Designing a minibinder against pyrimidine dimer DNA glycosylase

The target was pyrimidine dimer DNA glycosylase, with the sequence: MRIWDIPPEKMCRQHLLGEHRELHALWSIITNNKKAYAHHPETLRWKGKLKALYLRHEALVEEMSKRGYKHHTPLDPALATGVAVQNEFVTTYEEQVRILKERGCDCRV

The starting binder had the sequence: GREELKEFLLSLVREMAKEEFKEGEEDLMEEFINFMEEFIEDLLEYGGGDETREELAEFLKEMFELFFKPFIEEQ

The predicted pose of the binder on its target:
Amino acid sequence: MRIWDIPPEKMCRQHLLGEHRELHALWSIITNNKKAYAHHPETLRWKGKLKALYLRHEALVEEMSKRGYKHHTPLDPALATGVAVQNEFVTTYEEQVRILKERGCDCRV
Amino acid sequence: GREELKEFLLSLVREMAKEEFKEGEEDLMEEFINFMEEFIEDLLEYGGGDETREELAEFLKEMFELFFKPFIEEQ
């Protein structure tokens, strides 16, 4: 489970759509206080920052729309509370780029 | 161990996927199962604490339902 810190327009189809699905999982884990993933680095990083996570979702959805992917799974904006900026990283941007290059995907990194 | 738990959870995913995907959607189903397998591996490596097998199965069913609709709609 990972929310990338890379601009959505640089992500390949698989990573763009995969992140969107995993963001929904993370949103559910946090808003419903689920036991599973409670100690995951991404869960800890985004706790208290649902506004920032909401904005990341909207950025993913905007890129999906530009590419012609359908989207019918909005997040509830009333739950988008807390800090509106994510400046805490599990791995650096440079490390994330290296991971995507090693995977050999069509990401533009 | 972890490998046995992974195979148990993945068998549940395969069972649910066979019920949801139609004949002729085998490539699409395989893509979704591969996504779910990666999710399971991450869950078992970094997930919660001492969940029982049944608790993890219940969580995974919830995530399957959460992932399935947007996956199909993205097509």
């Amino acid at each position: 489970m990972r929310i990338w810190d890379i601009p959505p327009e640089k992500m390949c189809r698989q990573h763009l759509l995969g992140e969107h699905r995993e963001l929904h999982a993370l949103w559910s884990i946090i808003t419903n206080n689920k036991k599973a993933y409670a100690h995951h680095p991404e869960t800890l990083r985004w706790k208290g920052k649902l506004k920032a996570l909401y904005l990341r979702h909207e950025a993913l959805v905007e890129e999906m729309s530009k590419r012609g992917y359908k989207h019918h799974t909005p997040l509830d904006p009333a739950l988008a509370t807390g800090v509106a900026v994510q400046n805490e990283f599990v791995t650096t941007y440079e490390e994330q780029v290296r991971i995507l290059k090693e995977r050999g995907c069509d990401c533009r990194v | 161990g972890r490998e046995e738990l992974k195979e148990f959870l993945l068998s549940l995913v395969r069972e649910m996927a066979k019920e949801e995907f139609k004949e002729g959607e085998e490539d699409l189903m395989e893509e979704f199962i591969n996504f779910m397998e990666e999710f399971i591996e991450d869950l078992l490596e970094y997930g919660g604490g001492d969940e029982t097998r049944e608790e993890l199965a219940e969580f995974l069913k919830e995530m399957f339902e959460l992932f399935f609709k947007p996956f199909i709609e993205e097509q």

All structures and changes in binding described here were predicted by computation, and none was measured.

The first candidate carried E62F+F71H+E73N, all in the binder's third helix, and its predicted affinity fell far below that of the starting design. F62 merely rested against target K34, where the glutamate had formed a salt bridge, and N73 lost the packing against target H72. H71 added a hydrogen bond to target R21, but the three effects could not be separated.

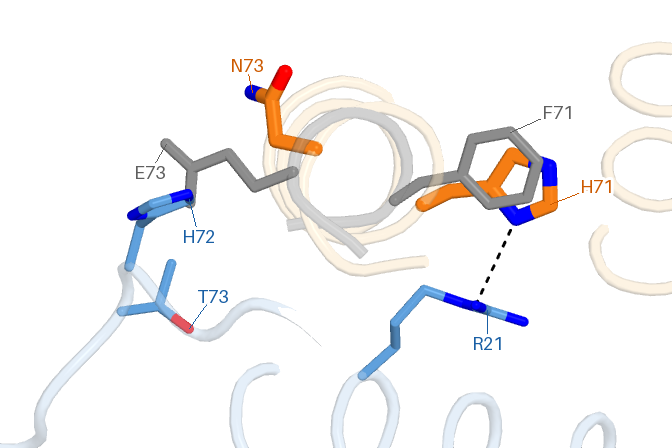
E73N and F71H near target R21, H72 and T73, with old side chains in gray, new ones in orange and target residues in blue. In every panel, a dashed line is a polar contact in that particular model; the text goes by what most predictions agree on, which may be fewer bonds.

For E74Q, also in the third helix, binding was expected to be weaker than that of the starting design, still the best so far. Glutamine kept the packing on target L17 but, having no charge, gave up the salt bridge to target R21, the likely cost in this setting.

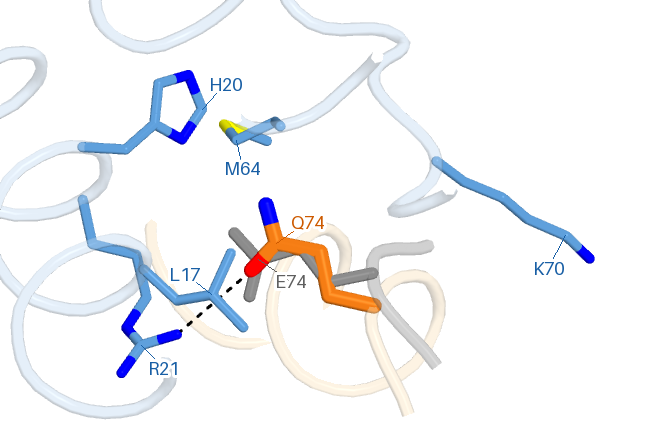
E74Q with target L17, H20 and R21.

After F35M+E51Y+E73A, the binder was predicted to hold the target much more loosely. In the second helix, M35 still touched target R21 but no longer E22. The loop residue Y51 traded a hydrogen bond to the backbone of target A36 for one to that of K35, and A73 fell short of target H72.

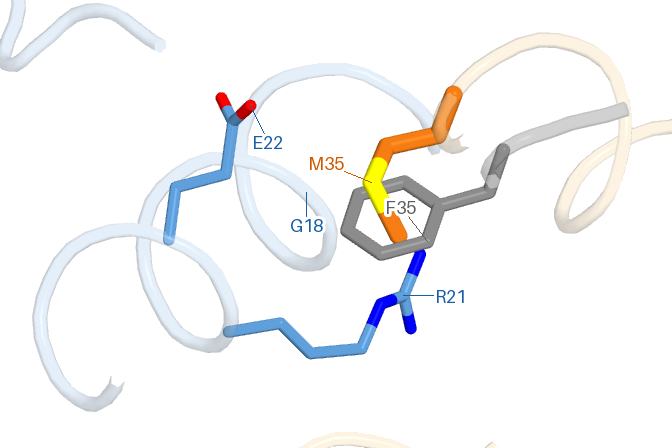
F35M with target G18, R21 and E22.

The binder carrying E73A alone greatly underperformed the best design so far in predicted binding. Alanine made no lasting contact where glutamate had lain against target H72, and binder D42 and L43 lost their hydrogen bonds to target Y37. This mutation could by itself have accounted for the previous result.

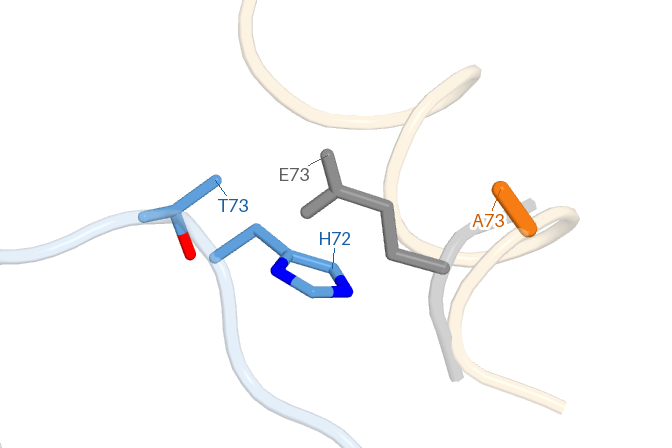
E73A with target H72 and T73.

With E31K in the second helix, computed affinity decreased. The glutamate had formed a salt bridge with target R13, whereas lysine found no steady partner, as one might expect of a positive charge placed near an arginine.

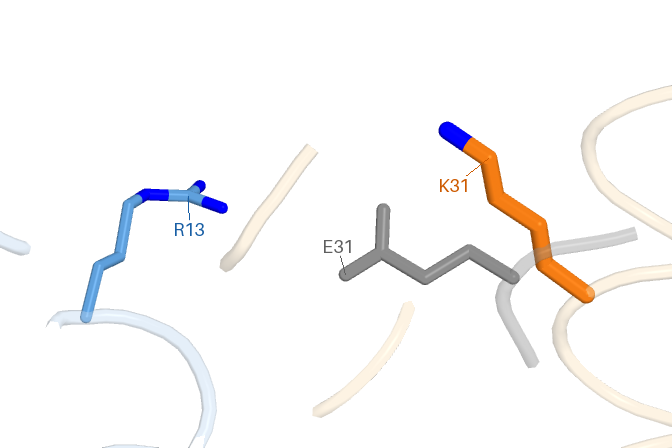
E31K with target R13.

For F39V+D42F+F67Y, we expected far weaker binding, and no reliable complex could be modelled. Binder F39 had packed on target Y37, D42 had hydrogen-bonded to target Y37, H40 and the backbone of M1, and F67 had covered target R21 and A25. Phenylalanine could not supply the aspartate's side-chain hydrogen bonds, though any of the mutations might have been responsible.

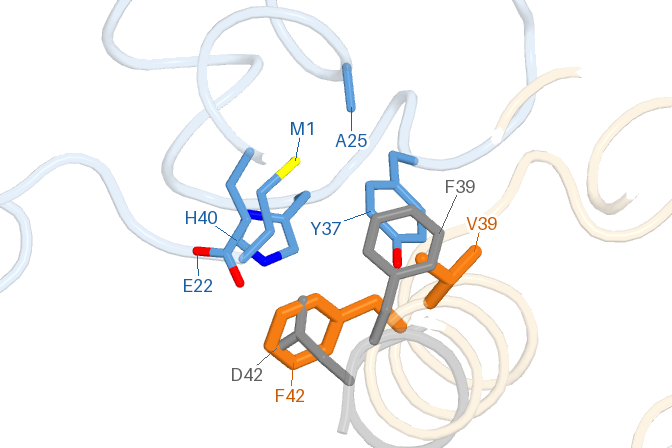
D42F and F39V with target M1, E22, Y37 and H40.

After E31Q+M63E+E73Q, the modelled grip on the target was much looser. E63, in the third helix, exchanged nonpolar packing on target A25 for a salt bridge with target K34. Meanwhile the two glutamines lost the contacts with target R13 and H72, so one new charge pair did not rescue the combination.

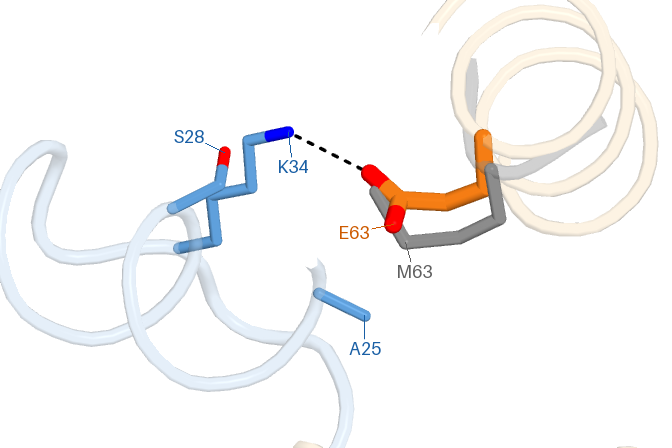
M63E with target A25, S28 and K34.

The candidate with G47S+E51L+F67K fell short of the best design so far in predicted binding. In the loop, S47 gained a hydrogen bond to the backbone of target Y37, while L51 lost the one to target A36. K67 left target R21 and A25 for a salt bridge with target E22. The contacts did not reveal which exchange cost more.

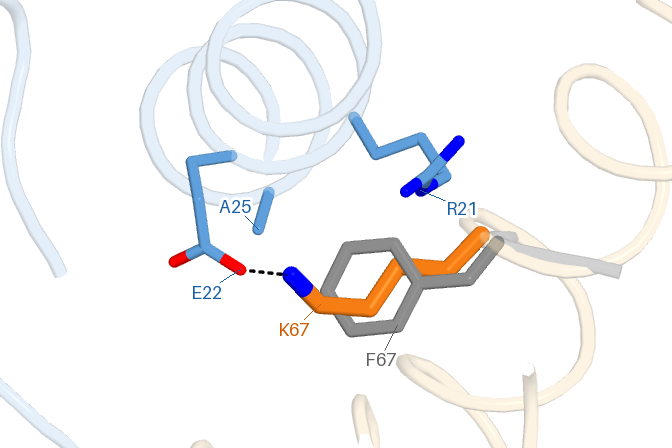
F67K with target R21, E22 and A25.

With E31A+D42L+F59P, predicted affinity dropped sharply, and the binder's placement became uncertain. The mutations removed the acid facing target R13, the hydrogen-bonding aspartate, and the ring lying across target I29, K34, A36 and Y37. Proline, which lacks a backbone NH, may also have disrupted the third helix.

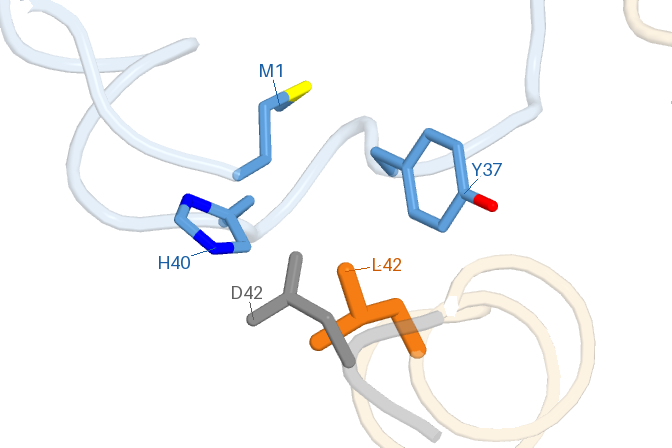
D42L with target M1, Y37 and H40.

For F39M, binding was expected to be much weaker. Methionine kept the backbone hydrogen bond to target Y37 but packed on target M1 and E22 instead of the tyrosine, and binder D42 and L43 lost their hydrogen bonds to that tyrosine. Packing against Y37 thus seemed to steady this part of the second helix.

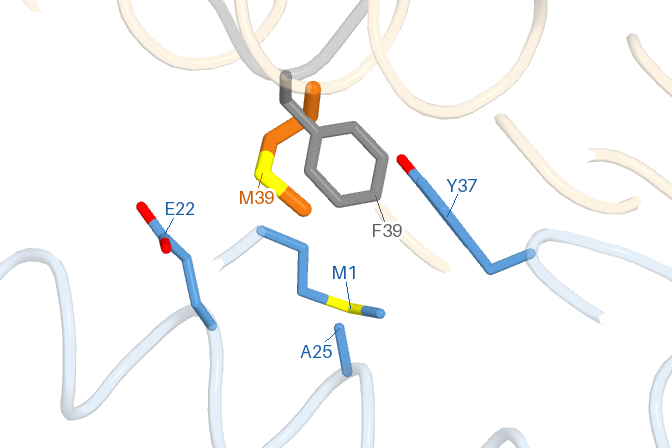
F39M with target M1, E22 and Y37.

After F35E+F67K+E74Q, the binder was predicted to hold on more tightly, and this became the best design so far. E35 formed a salt bridge with target R21, and K67 formed one with target E22, so complementary charges replaced phenylalanines facing a charged surface. Q74 hydrogen-bonded to R21, although binder E31 lost its bridge to target R13. E74Q had been unfavorable alone, and perhaps E35 now took over the job of pairing with the arginine. All three mutations were carried forward.

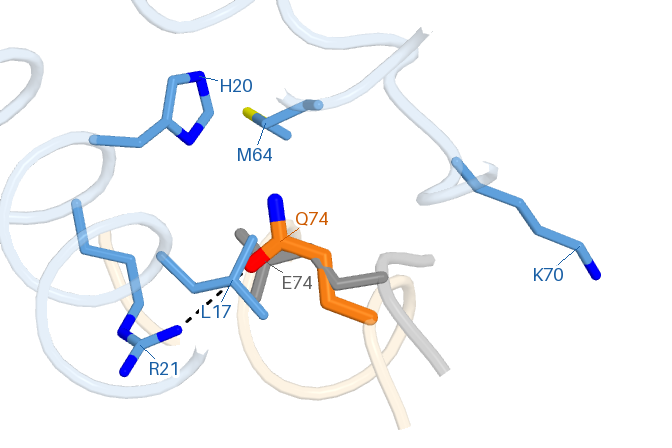
E74Q with target L17, H20 and R21.

The binder carrying F39Y+L56A+F71P did far worse than this new best in predicted binding, and yielded no trustworthy complex. F39 had packed on target Y37 and F71 on target R21, while L56 had no regular target contact. A smaller residue at 56 or a proline at 71 could have disturbed the third helix, so the tyrosine could not be judged separately.

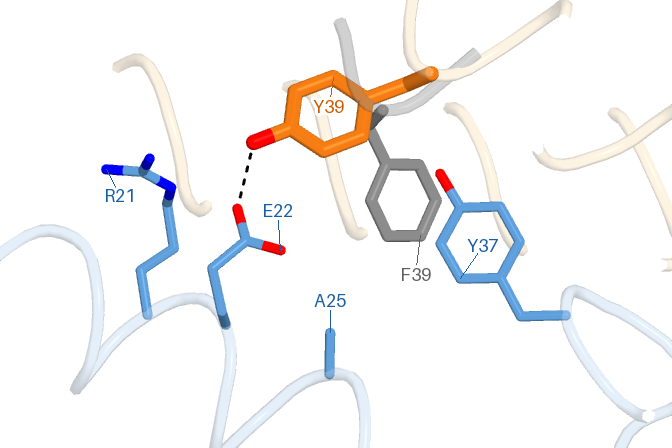
F39Y with target R21, E22, A25 and Y37.

With D42L+M63W+E73D, computed affinity decreased greatly, again without a dependable binding position. Leucine could not reproduce the hydrogen bond from D42 to the backbone of target M1, and tryptophan added bulk where M63 had met target A25. Aspartate kept the charge of E73 but had less reach toward target K70, H71 and H72.

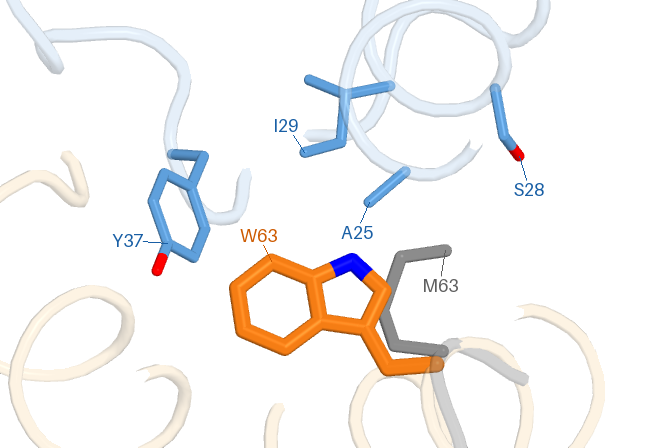
M63W, with the variant laid onto the earlier design's pose, near target A25, S28, I29 and Y37.

For Y46L+E62Y+M63W, we expected much weaker binding, and the binder shifted on the target. L46, in the second helix, lost the tyrosine's packing on target P41 and its backbone hydrogen bond with target H40, and touched target V90. Y62 only grazed target K34, its former salt-bridge partner, while W63 packed on target E22 and A25. Binder F39 also came away from target Y37.

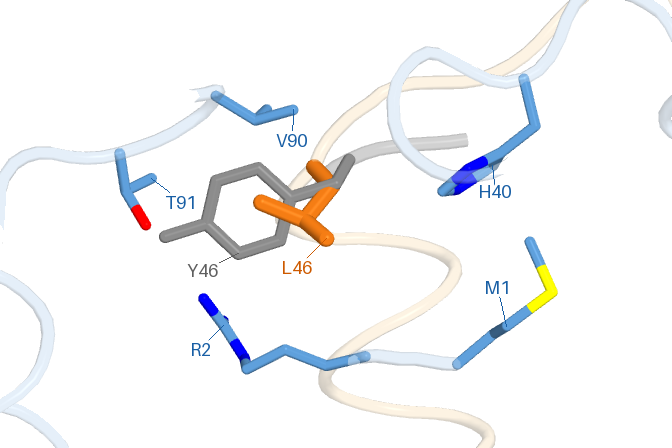
Y46L, with the old binder laid onto the new pose, near target M1, H40 and V90.

After F39W, the binder was predicted to hold on about as tightly as the best design so far, which stayed unchanged. Unlike methionine, tryptophan preserved the packing on target Y37, suggesting that a large aromatic ring suited this position. Its added hydrogen bond to target E22 brought no clear gain.

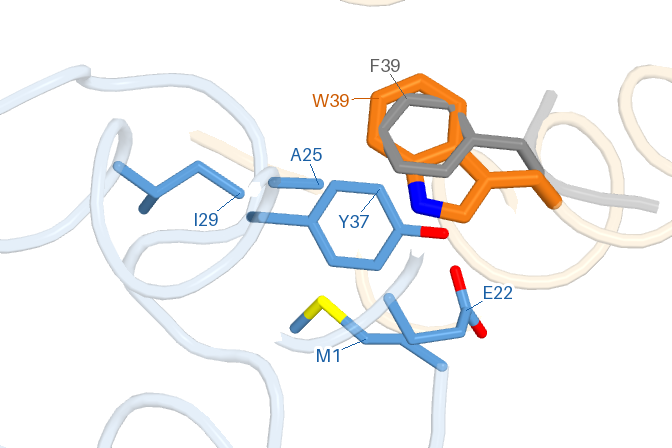
F39W with target E22, A25 and Y37.

The candidate with L56I greatly underperformed the best design so far in predicted binding, and could not be placed with confidence. L56 had made no lasting contact with the target, so the interface offered no explanation. Isoleucine branches close to the backbone and may have upset the third helix or its packing within the binder.

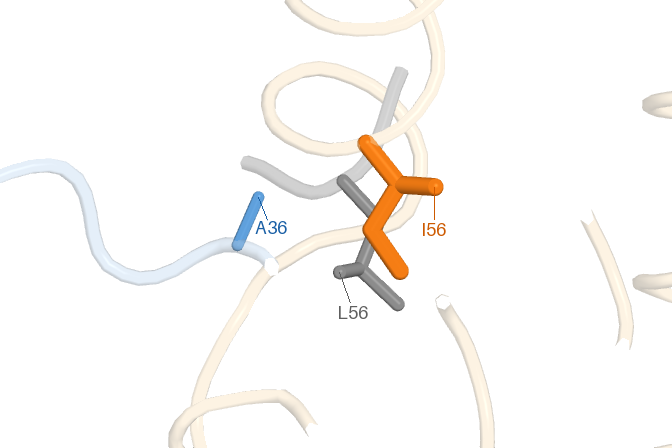
L56I with target A36.

With F39R+L43M+K67E, predicted affinity went down. R39 stayed against target Y37 and formed a salt bridge with target E22, but the charge reversal at binder position 67 removed the existing bridge to that same glutamate. M43 kept contact with Y37 and lost target A36, and binder E38 ended up near the like charge of E22.

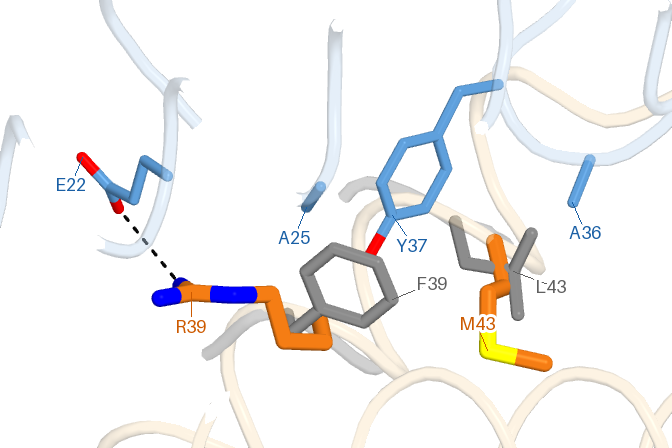
F39R and L43M with target E22, A36 and Y37.

For P70V, binding was expected to be stronger, and the mutation was carried forward into a new best design. Valine kept the proline's packing on target R21 and T73 and added target H24, although binder E73 lost some contacts around target K70, H71 and H72. The gain plausibly came from wider nonpolar contact, and perhaps from restoring a backbone NH to the third helix.

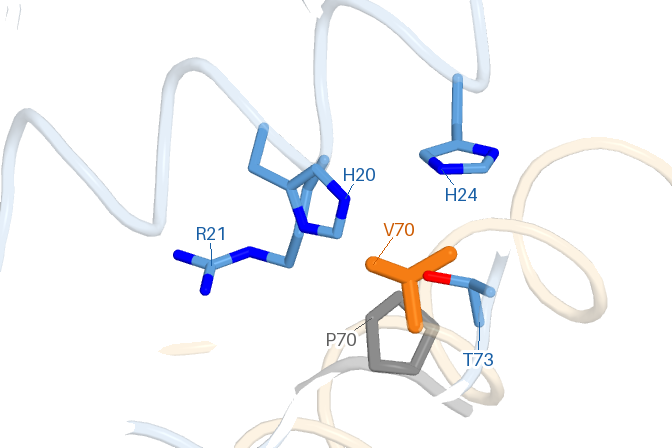
P70V with target H20, R21, H24 and T73.

After F59M, the modelled hold was looser than that of the best design so far. The phenylalanine had spanned target I29, K34, A36 and Y37, whereas methionine touched only target K35, and binder F39 lost its backbone hydrogen bond to Y37. A flexible chain apparently could not fill this patch as the broad ring did.

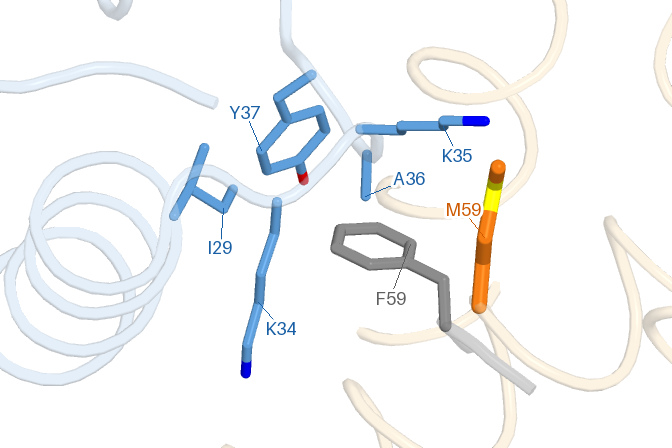
F59M with target I29, K34, K35, A36 and Y37.

The best design overall carried F35E+F67K+P70V+E74Q. It had a confidently modelled interface and was predicted to bind better than the start. Its sequence was: GREELKEFLLSLVREMAKEEFKEGEEDLMEEFINEMEEFIEDLLEYGGGDETREELAEFLKEMFELKFKVFIEQQ

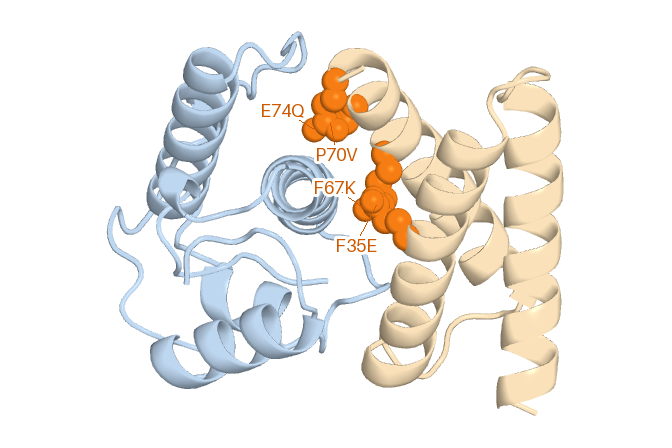
The final complex, with the target in pale blue, the binder in pale orange and the side chains that differ from the start as orange spheres.

The predictions favored aromatic packing around target Y37, with phenylalanine or tryptophan at binder position 39 and phenylalanine at 59. Methionine was a poor substitute at both. Binder D42 and Y46, near target M1 and H40, and E62, paired with target K34, also seemed worth keeping, although they were only changed alongside other residues.

At target R21 and E22, the predictions favored complementary polar residues introduced together: glutamate at binder position 35, lysine at 67 and glutamine at 74. They also favored valine at 70 against target H24, and the original glutamate at 73 beside target H72. They argued against a positive charge facing target R13, against removing the charge at binder position 74 on its own, and against altering binder L56, which mattered despite having no steady contact with the target.